# Mutating a minibinder against a giant panda protease inhibitor

The target was the submandibular gland double-headed protease inhibitor of Ailuropoda melanoleuca.

Target sequence: MPVSSGDQAVVKNVDCSRYKTKGSDIPCPRHLDPICGTDHNTYSNECMFCMLTKNKGFQVRKLQDKKCDIECTQYSEICTMEFLPLCGSDGRQYANKCLFCNAVVNSRGTLYLAKQGLC

Starting binder: GMSLDELIRLFDQYAKNFMKLRRYLKKKGDKEELKKAEKEFKKNAKIFNKLIKEAIKREKKQQ

Co-folded model of the target and the binder:
């Protein structure tokens, strides 16, 4: 089975309404069924995605139904010098993961990975 | 291949990151990390130069 083409996933909205009852949050199950958000954070399952993204202050959509290929959990003021290019959803080239992730964090959910490597 | 404009923009992004890192490492007095960063930058600048030369050649050919 070829699994290496996951970077072509279609961005989707997630219906989080089913994880609320009468205005209360439902405790999430502990099973591992990871998804990658457009914020480039991996969430352990859809319920956790909905719980953790609802108060972020920007929209997070589902990038793929597996863990992120590139994790962008924090902004780094100073980046390292490796050259391992990534192509952003904005069509721009980023020199390495650190520079890409800084742009992702600054974008507040509007920039995500289109493709590893050159655009 | 990347257009000449895209290559110049990417190298500018990369060089600006190097200048920031170099300044930080000099302030910190971390001579070993400074040498490592300078070596990595020189290596990748050669790659950019090659790609830029190829892009210039492509654009002359399309004239």
């Amino acid at each position: 089975m070829p699994v290496s083409s996951g970077d072509q996933a279609v961005v989707k909205n997630v219906d989080c309404s089913r994880y609320k009852t009468k205005g209360s949050d439902i405790p999430c199950p502990r099973h591992l069924d990871p998804i990658c958000g457009t914020d480039h954070n991996t969430y352990s399952n859809e319920c956790m995605f909905c719980m953790l993204t609802k108060n972020k202050g920007f929209q997070v959509r589902k990038l793929q139904d597996k863990k992120c290929d590139i994790e962008c959990t924090q902004y780094s003021e100073i980046c390292t010098m490796e050259f391992l290019p990534l192509c952003g959803s904005d069509g721009r080239q980023y020199a390495n993961k650190c520079l890409f992730c800084n742009a992702v964090v600054n974008s507040r959910g509007t920039l995500y990975l289109a493709k590893q490597g050159l655009c | 291949g990347m257009s000449l404009d895209e290559l110049i923009r990417l190298f500018d992004q990369y060089a600006k990151n190097f200048m920031k890192l170099r300044r930080y490492l000099k302030k910190k007095g971390d001579k070993e990390e400074l040498k490592k960063a300078e070596k990595e930058f020189k290596k990748n600048a050669k790659i950019f130069n090659k790609l830029i030369k190829e892009a210039i050649k492509r654009e002359k050919k399309q004239q």

All structures and binding outcomes described here were predicted by computation, and none was measured in an assay.

## Trial 1: A37V

A37, in the binder's second helix, only grazed the target's M81. In predicted binding, A37V against the starting design went to the starting design, which remained the working design. The variant could not be placed on the target with confidence. Branched valine may have crowded a spot suited to alanine, and it is also less favorable in a helix.

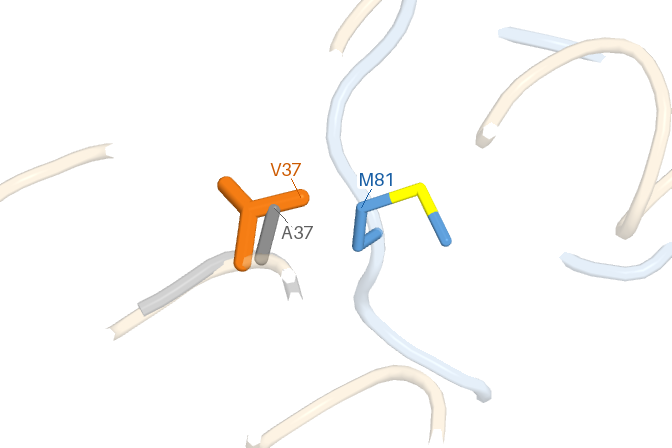
Close-up of A37V and target M81, with the old side chain in gray, the new one in orange and the target in blue. Only one of the repeated predictions is pictured each time, with dashes for its possible hydrogen bonds; a bond that most other predictions lack is treated as absent in the text.

## Trial 2: E40A

E40, also in the second helix, lay against target M81. Taken on its own, E40A appeared neutral for predicted binding and was not kept. Alanine scarcely reached M81, and binder Y14 lost its contact with target A95. Neither the glutamate's charge nor its packing seemed to contribute much.

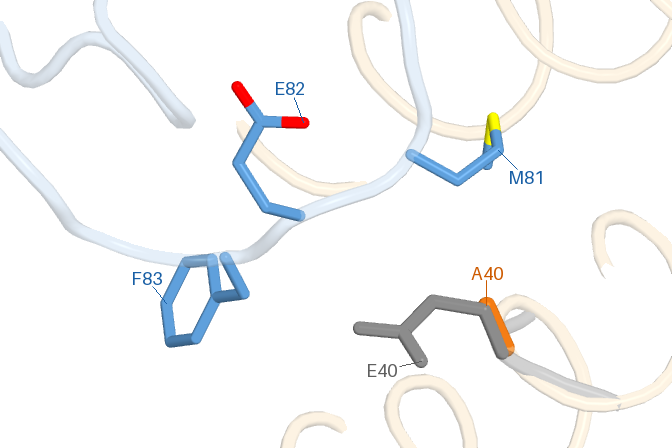
Close-up of E40A with target M81, E82 and F83.

## Trial 3: R9E

R9, in the first helix, rested against R92 on a target strand, bringing positive charges together. The R9E variant showed better predicted binding and became the working design. E9 formed a salt bridge with R92, while binder Q13 gained a hydrogen bond to the backbone of target Q93 and stopped packing against Y94. Turning repulsion into attraction was the likely source of the gain.

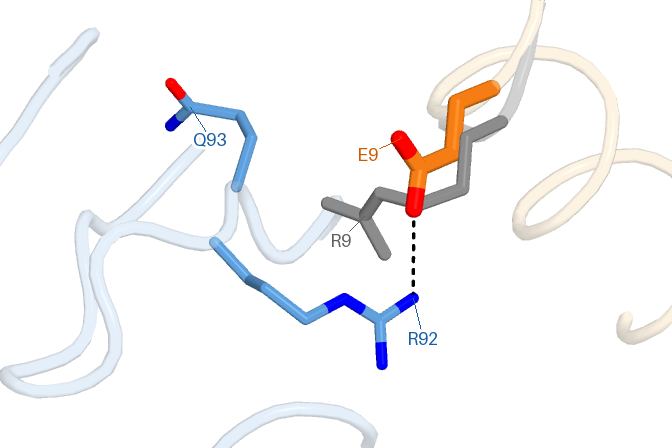
Close-up of R9E with target R92 and Q93.

## Trial 4: F48Y

F48, in the second helix, packed against F83 in a target loop. Given F48Y, the variant was expected to fall far short of the working design in binding, and it was dropped. No reliable binding arrangement emerged. Tyrosine adds only a hydroxyl, so the site may have lacked either room for that group or a partner to offset the cost of burying it.

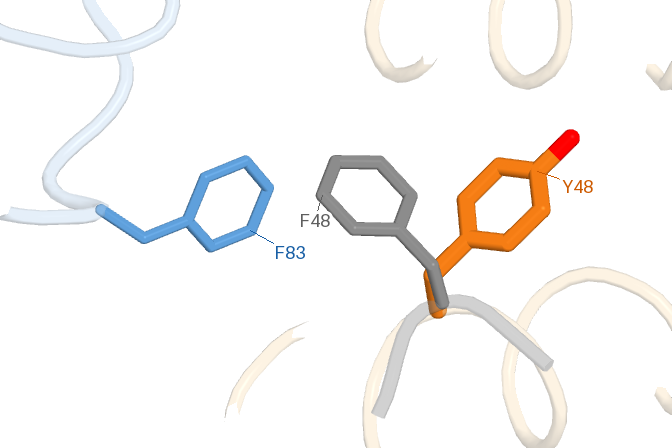
Close-up of F48Y with target F83.

## Trial 5: L10S+L21W

Both leucines sat in the first helix, L10 touching target F83, Q93, Y94 and A95, and L21 touching I78 and M81. L10S+L21W seemed to hurt predicted binding severely and was discarded. The model found no convincing placement for the variant. Serine may have left a gap in a nonpolar contact, or tryptophan may have been too bulky for the target loop, but the effects could not be separated.

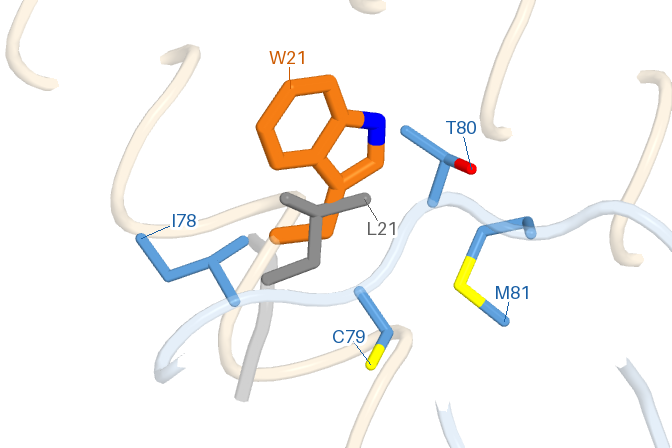
Close-up of L21W with target I78, C79, T80 and M81.

## Trial 6: Q13D

Q13, in the first helix, hydrogen-bonded to the backbone of target Q93 and A95. The Q13D variant probably bound much less strongly, according to the prediction, and was set aside. D13 gave up those bonds for a salt bridge with target R92, and binder N44 gained a hydrogen bond to the backbone of M81. Aspartate is shorter than glutamine and its side chain cannot donate a hydrogen bond, which likely cost more than the charge pair returned.

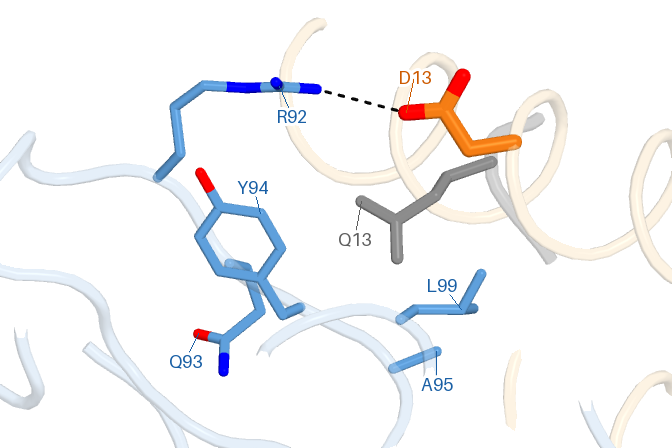
Close-up of Q13D with target R92, Q93, Y94, A95 and L99.

## Trial 7: F18V+E40Q

F18 in the first helix and E40 in the second both packed against target M81. Comparing F18V+E40Q with the working design, the predicted binding advantage lay with the working design, which stayed. Both new residues still touched M81, binder N44 hydrogen-bonded to its backbone, and binder I47 reached target F83. Since position 40 had tolerated alanine, the smaller side chain at 18 was the likelier cause, though neither mutation was tested alone.

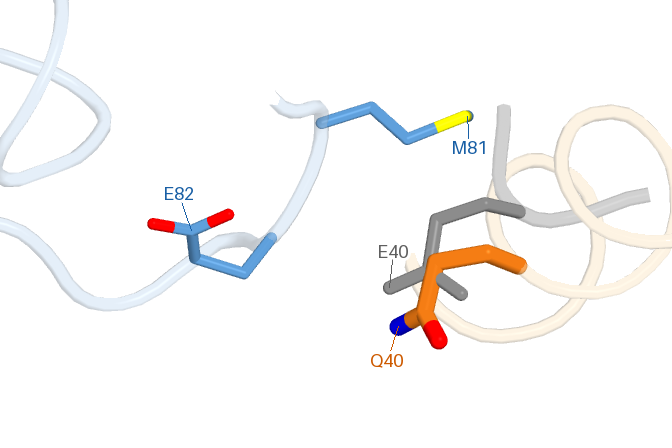
Close-up of E40Q with target M81 and E82.

## Trial 8: E9Y+K20L

E9 held the salt bridge with target R92. K20, farther along the first helix, hydrogen-bonded to the backbone of target E77 and leaned on I78. Taken together, E9Y+K20L appeared to strongly disfavor binding in the model, and neither mutation was kept. The variant's position on the target was uncertain. Each mutation removed a charge near an oppositely charged target residue, so either or both could have been responsible.

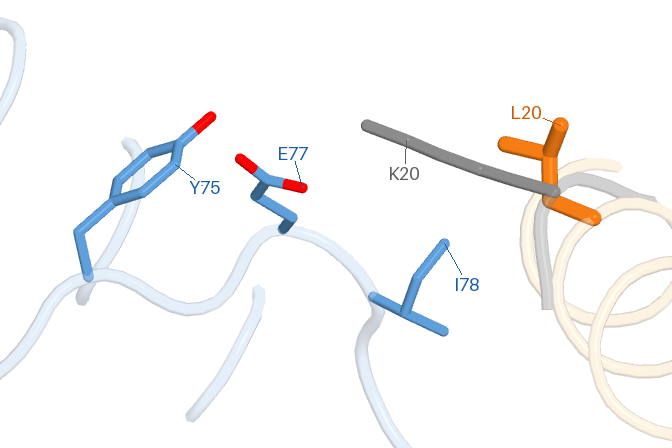
Close-up of K20L with target Y75, E77 and I78.

## Trial 9: L21M

L21 lay against I78 and M81 in the target loop. The L21M variant showed poorer predicted binding, so leucine stayed. M21 touched I78 but no longer M81, while binder Q13 regained contact with target Y94. Leucine's compact, branched shape probably fitted this surface better than the flexible methionine chain.

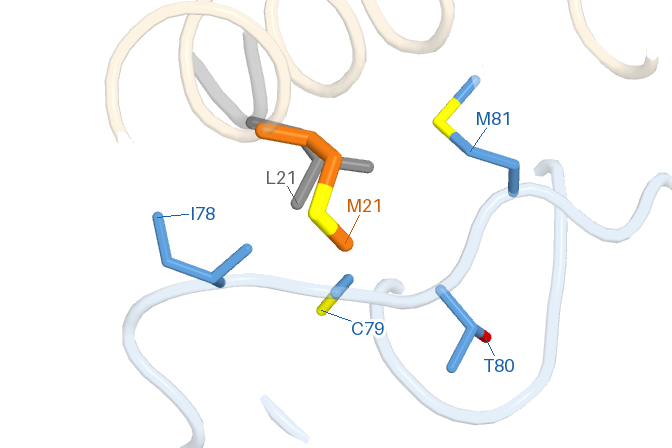
Close-up of L21M with target I78, C79, T80 and M81.

## Trial 10: M2L+K20R

M2, in the binder's N-terminal loop, touched target Q93 and L118, while K20 contacted I78 and the backbone of E77. Given M2L+K20R, the variant was expected to surpass the working design in binding, and it took its place. L2 kept the L118 contact, R20 kept the backbone hydrogen bond and added a salt bridge with E77, and binder L21 shifted from target I78 to T80. Arginine's broad charged group may have helped, but neither mutation was isolated, and that salt bridge did not persist in later models.

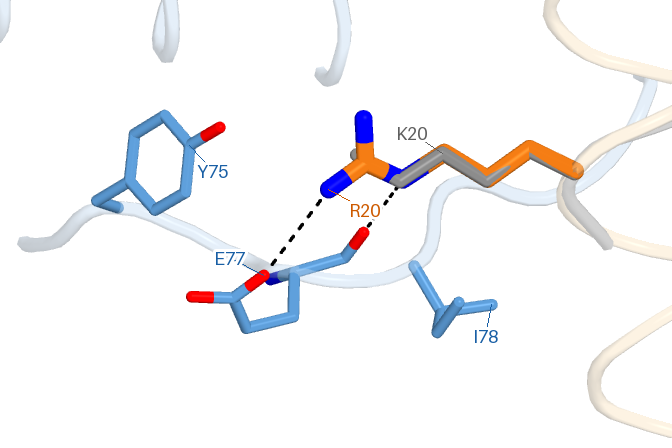
Close-up of K20R with target Y75, E77 and I78.

## Trial 11: Y24S

Y24, late in the first helix, packed against target I78. Y24S seemed to hurt predicted binding and was not carried forward. Serine still touched I78, and binder L21 renewed its own contact with that residue. A small polar side chain presumably covered the isoleucine less well than an aromatic ring had.

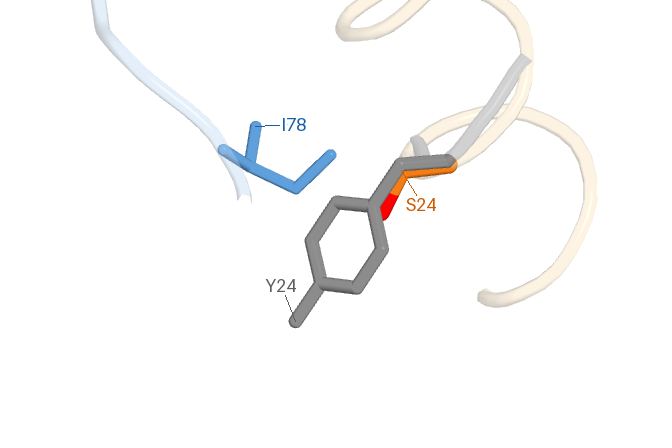
Close-up of Y24S with target I78.

## Trial 12: Y14K

Y14, midway along the first helix, packed against target M81 and hydrogen-bonded to its backbone. By the prediction, the Y14K variant probably bound far less strongly, and it was dropped. No dependable complex was obtained. Lysine removed both ring and hydroxyl, and likely brought an unpaired charge to a largely nonpolar spot.

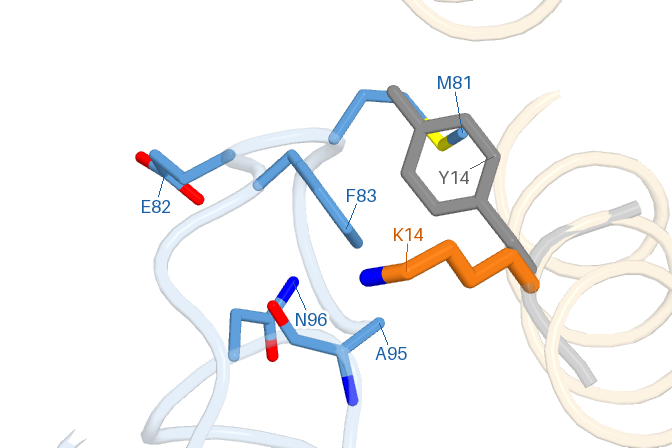
Close-up of Y14K, laid onto the earlier design's pose, with target M81, E82, F83, A95 and N96.

## Trial 13: L10F

L10 was in contact with target F83, Q93 and A95. In L10F versus the working design, the predicted binding advantage went to the variant, which became the new working design. F10 retained those contacts and also reached P85 and Y94. The larger, flat ring probably filled the space between the target's loop and strand more completely.

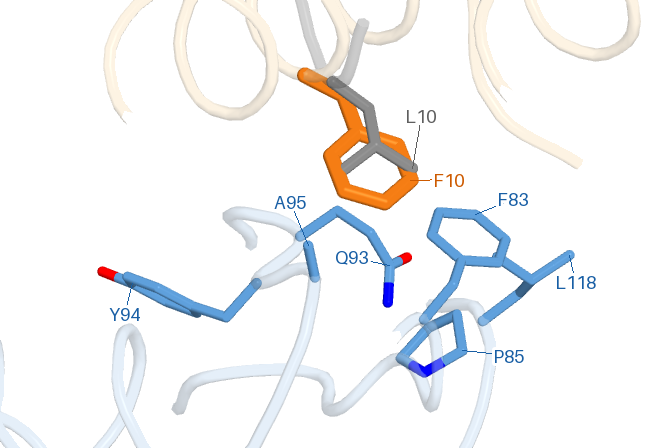
Close-up of L10F with target F83, P85, Q93, Y94, A95 and L118.

## Trial 14: E33K

E33, in the second helix, had no lasting contact with the target. Taken on its own, E33K appeared to make no real difference to predicted binding and was not adopted. K33 also stayed clear of the target, so the reversed charge presumably lay too far away to matter.

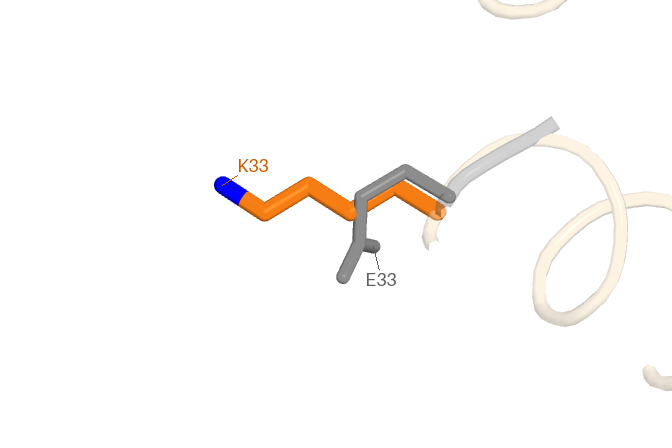
Close-up of E33K, with no target residue near enough to be drawn.

## Trial 15: I47V

I47, in the second helix, did not consistently touch the target in the working design. The I47V variant showed essentially unchanged predicted binding, and isoleucine was retained. Valine made no stable contact either, so the lost methyl group had probably been doing little at the interface.

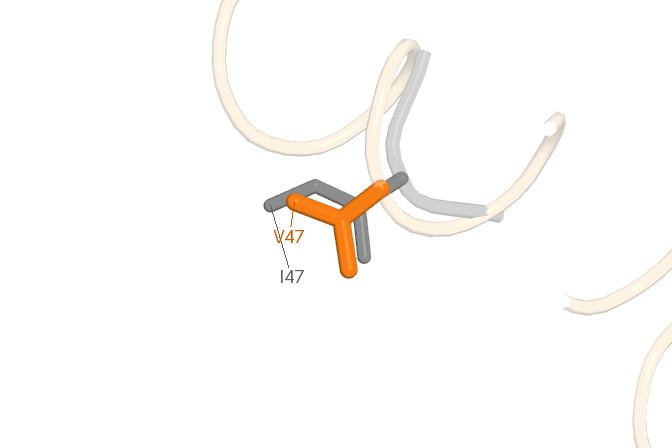
Close-up of I47V, with no target residue in drawing range.

## Trial 16: F10W

F10 packed against target F83, P85, Q93, Y94 and A95. Given F10W, the variant was expected to roughly equal the working design in binding, so F10 stayed. W10 kept all those contacts and extended to L118, while binder I47 touched target F83. The site evidently had room for a larger ring, but phenylalanine may already have captured most of the benefit.

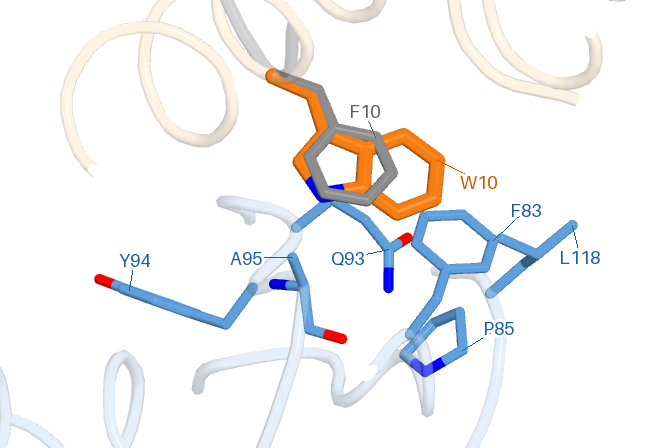
Close-up of F10W with target F83, P85, Q93, Y94, A95 and L118.

## Trial 17: Y14Q

Y14 hydrogen-bonded to the backbone of target M81 and packed against M81 and A95. Y14Q seemed to hurt predicted binding badly and was discarded. Q14 still touched M81 but left A95, and its hydrogen bond went to the backbone of E82 instead. Binder N17 lost its bond to the T80 backbone, L21 moved from T80 and M81 to I78, and L2 picked up F83 and L118. A flexible amide apparently could not hold the binder against the loop as tyrosine had.

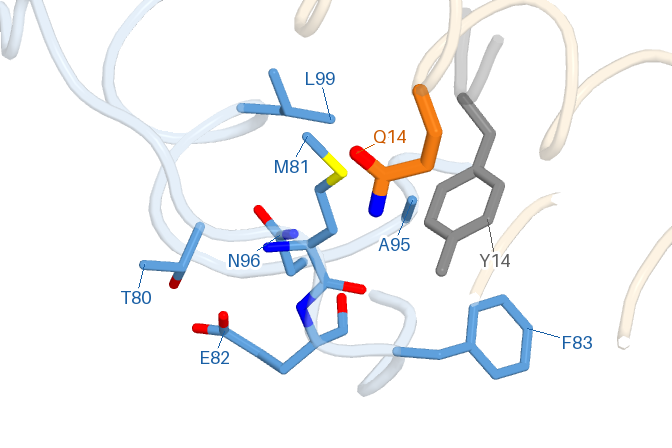
Close-up of Y14Q with target T80, M81, E82, F83 and A95.

## Trial 18: F10W+R20P

F10 occupied the patch around target F83 and Y94, and R20 rested on I78. The F10W+R20P variant was predicted to bind much less strongly and was not kept. It had no well-defined position on the target. Because F10W alone had been neutral, R20P was the likely cause. Proline lacks the backbone NH that a helix needs, and it may have distorted the helix carrying most of the interface.

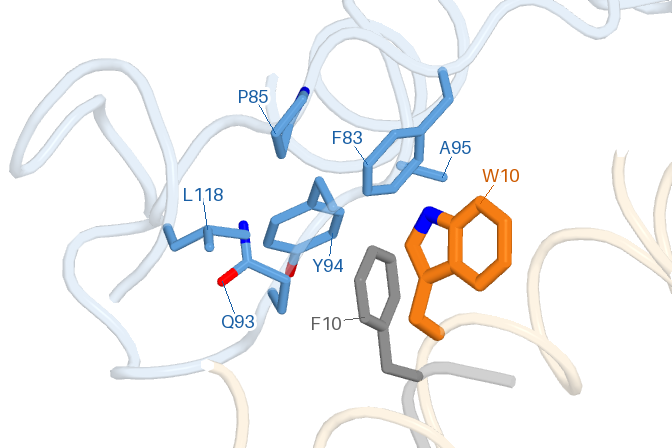
Close-up of F10W with target F83, P85, Q93, Y94, A95 and L118.

## Trial 19: Y14F

Y14 lay against target M81 and A95, with its hydrogen bond to the M81 backbone. Y14F against the working design gave a large predicted binding advantage to the working design, which was retained. F14 packed against M81, F83 and A95, but the hydrogen bond was gone, and binder N17 lost its own to the backbone of target C79. Together with the lysine and glutamine results, this suggested that the site needed both the ring and the hydroxyl it held in place.

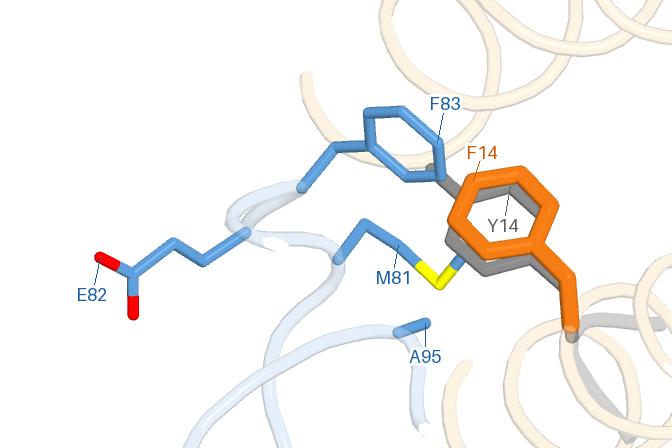
Close-up of Y14F with target M81, E82, F83 and A95.

## The final design

The best design overall came from trial 13 and carried M2L+R9E+L10F+K20R. It was predicted to bind far better than the starting design, with a confidently modelled interface.

Final binder: GLSLDELIEFFDQYAKNFMRLRRYLKKKGDKEELKKAEKEFKKNAKIFNKLIKEAIKREKKQQ

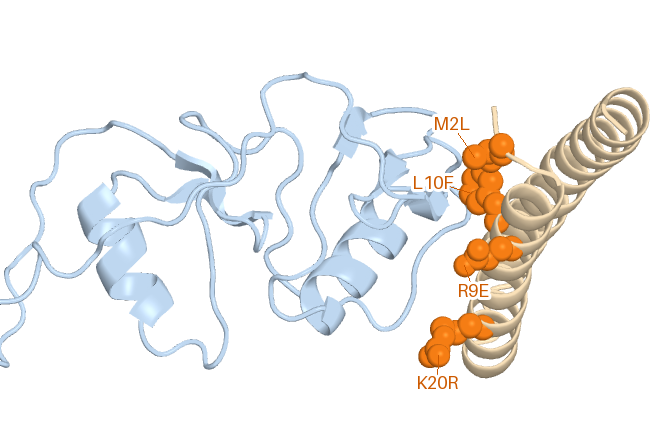
The whole final complex, with the target in pale blue, the binder in pale orange and the side chains that differ from the start as orange spheres.

## What this target wants from a binder

The predictions favored a helix lying along the target's E77 to F83 loop and the R92 to A95 stretch, supported by a second helix. Near target R92, they favored glutamate at binder position 9. Position 10 did best with an aromatic ring against F83, P85 and Y94, and tryptophan offered no gain over phenylalanine.

Hydrogen bonds to the target's backbone appeared central. Binder Q13 bonded to Q93 and A95, and Y14 to M81, and every replacement tried at either position was strongly disfavored. Binder N17 bonded to C79 and T80, though it was never mutated.

Around these, the models favored nonpolar cover, with binder F18 and L21 on target M81, Y24 on I78 and F48 on F83. Binder F41 and N44 added packing but went untested. R20 and L2 were favored only as a pair, while positions 33, 40 and 47 each tolerated a substitution.

The predictions argued against a positive charge facing R92, valine at 37, methionine at 21, serine at 24, a hydroxyl on the ring at 48, and proline within the main binding helix.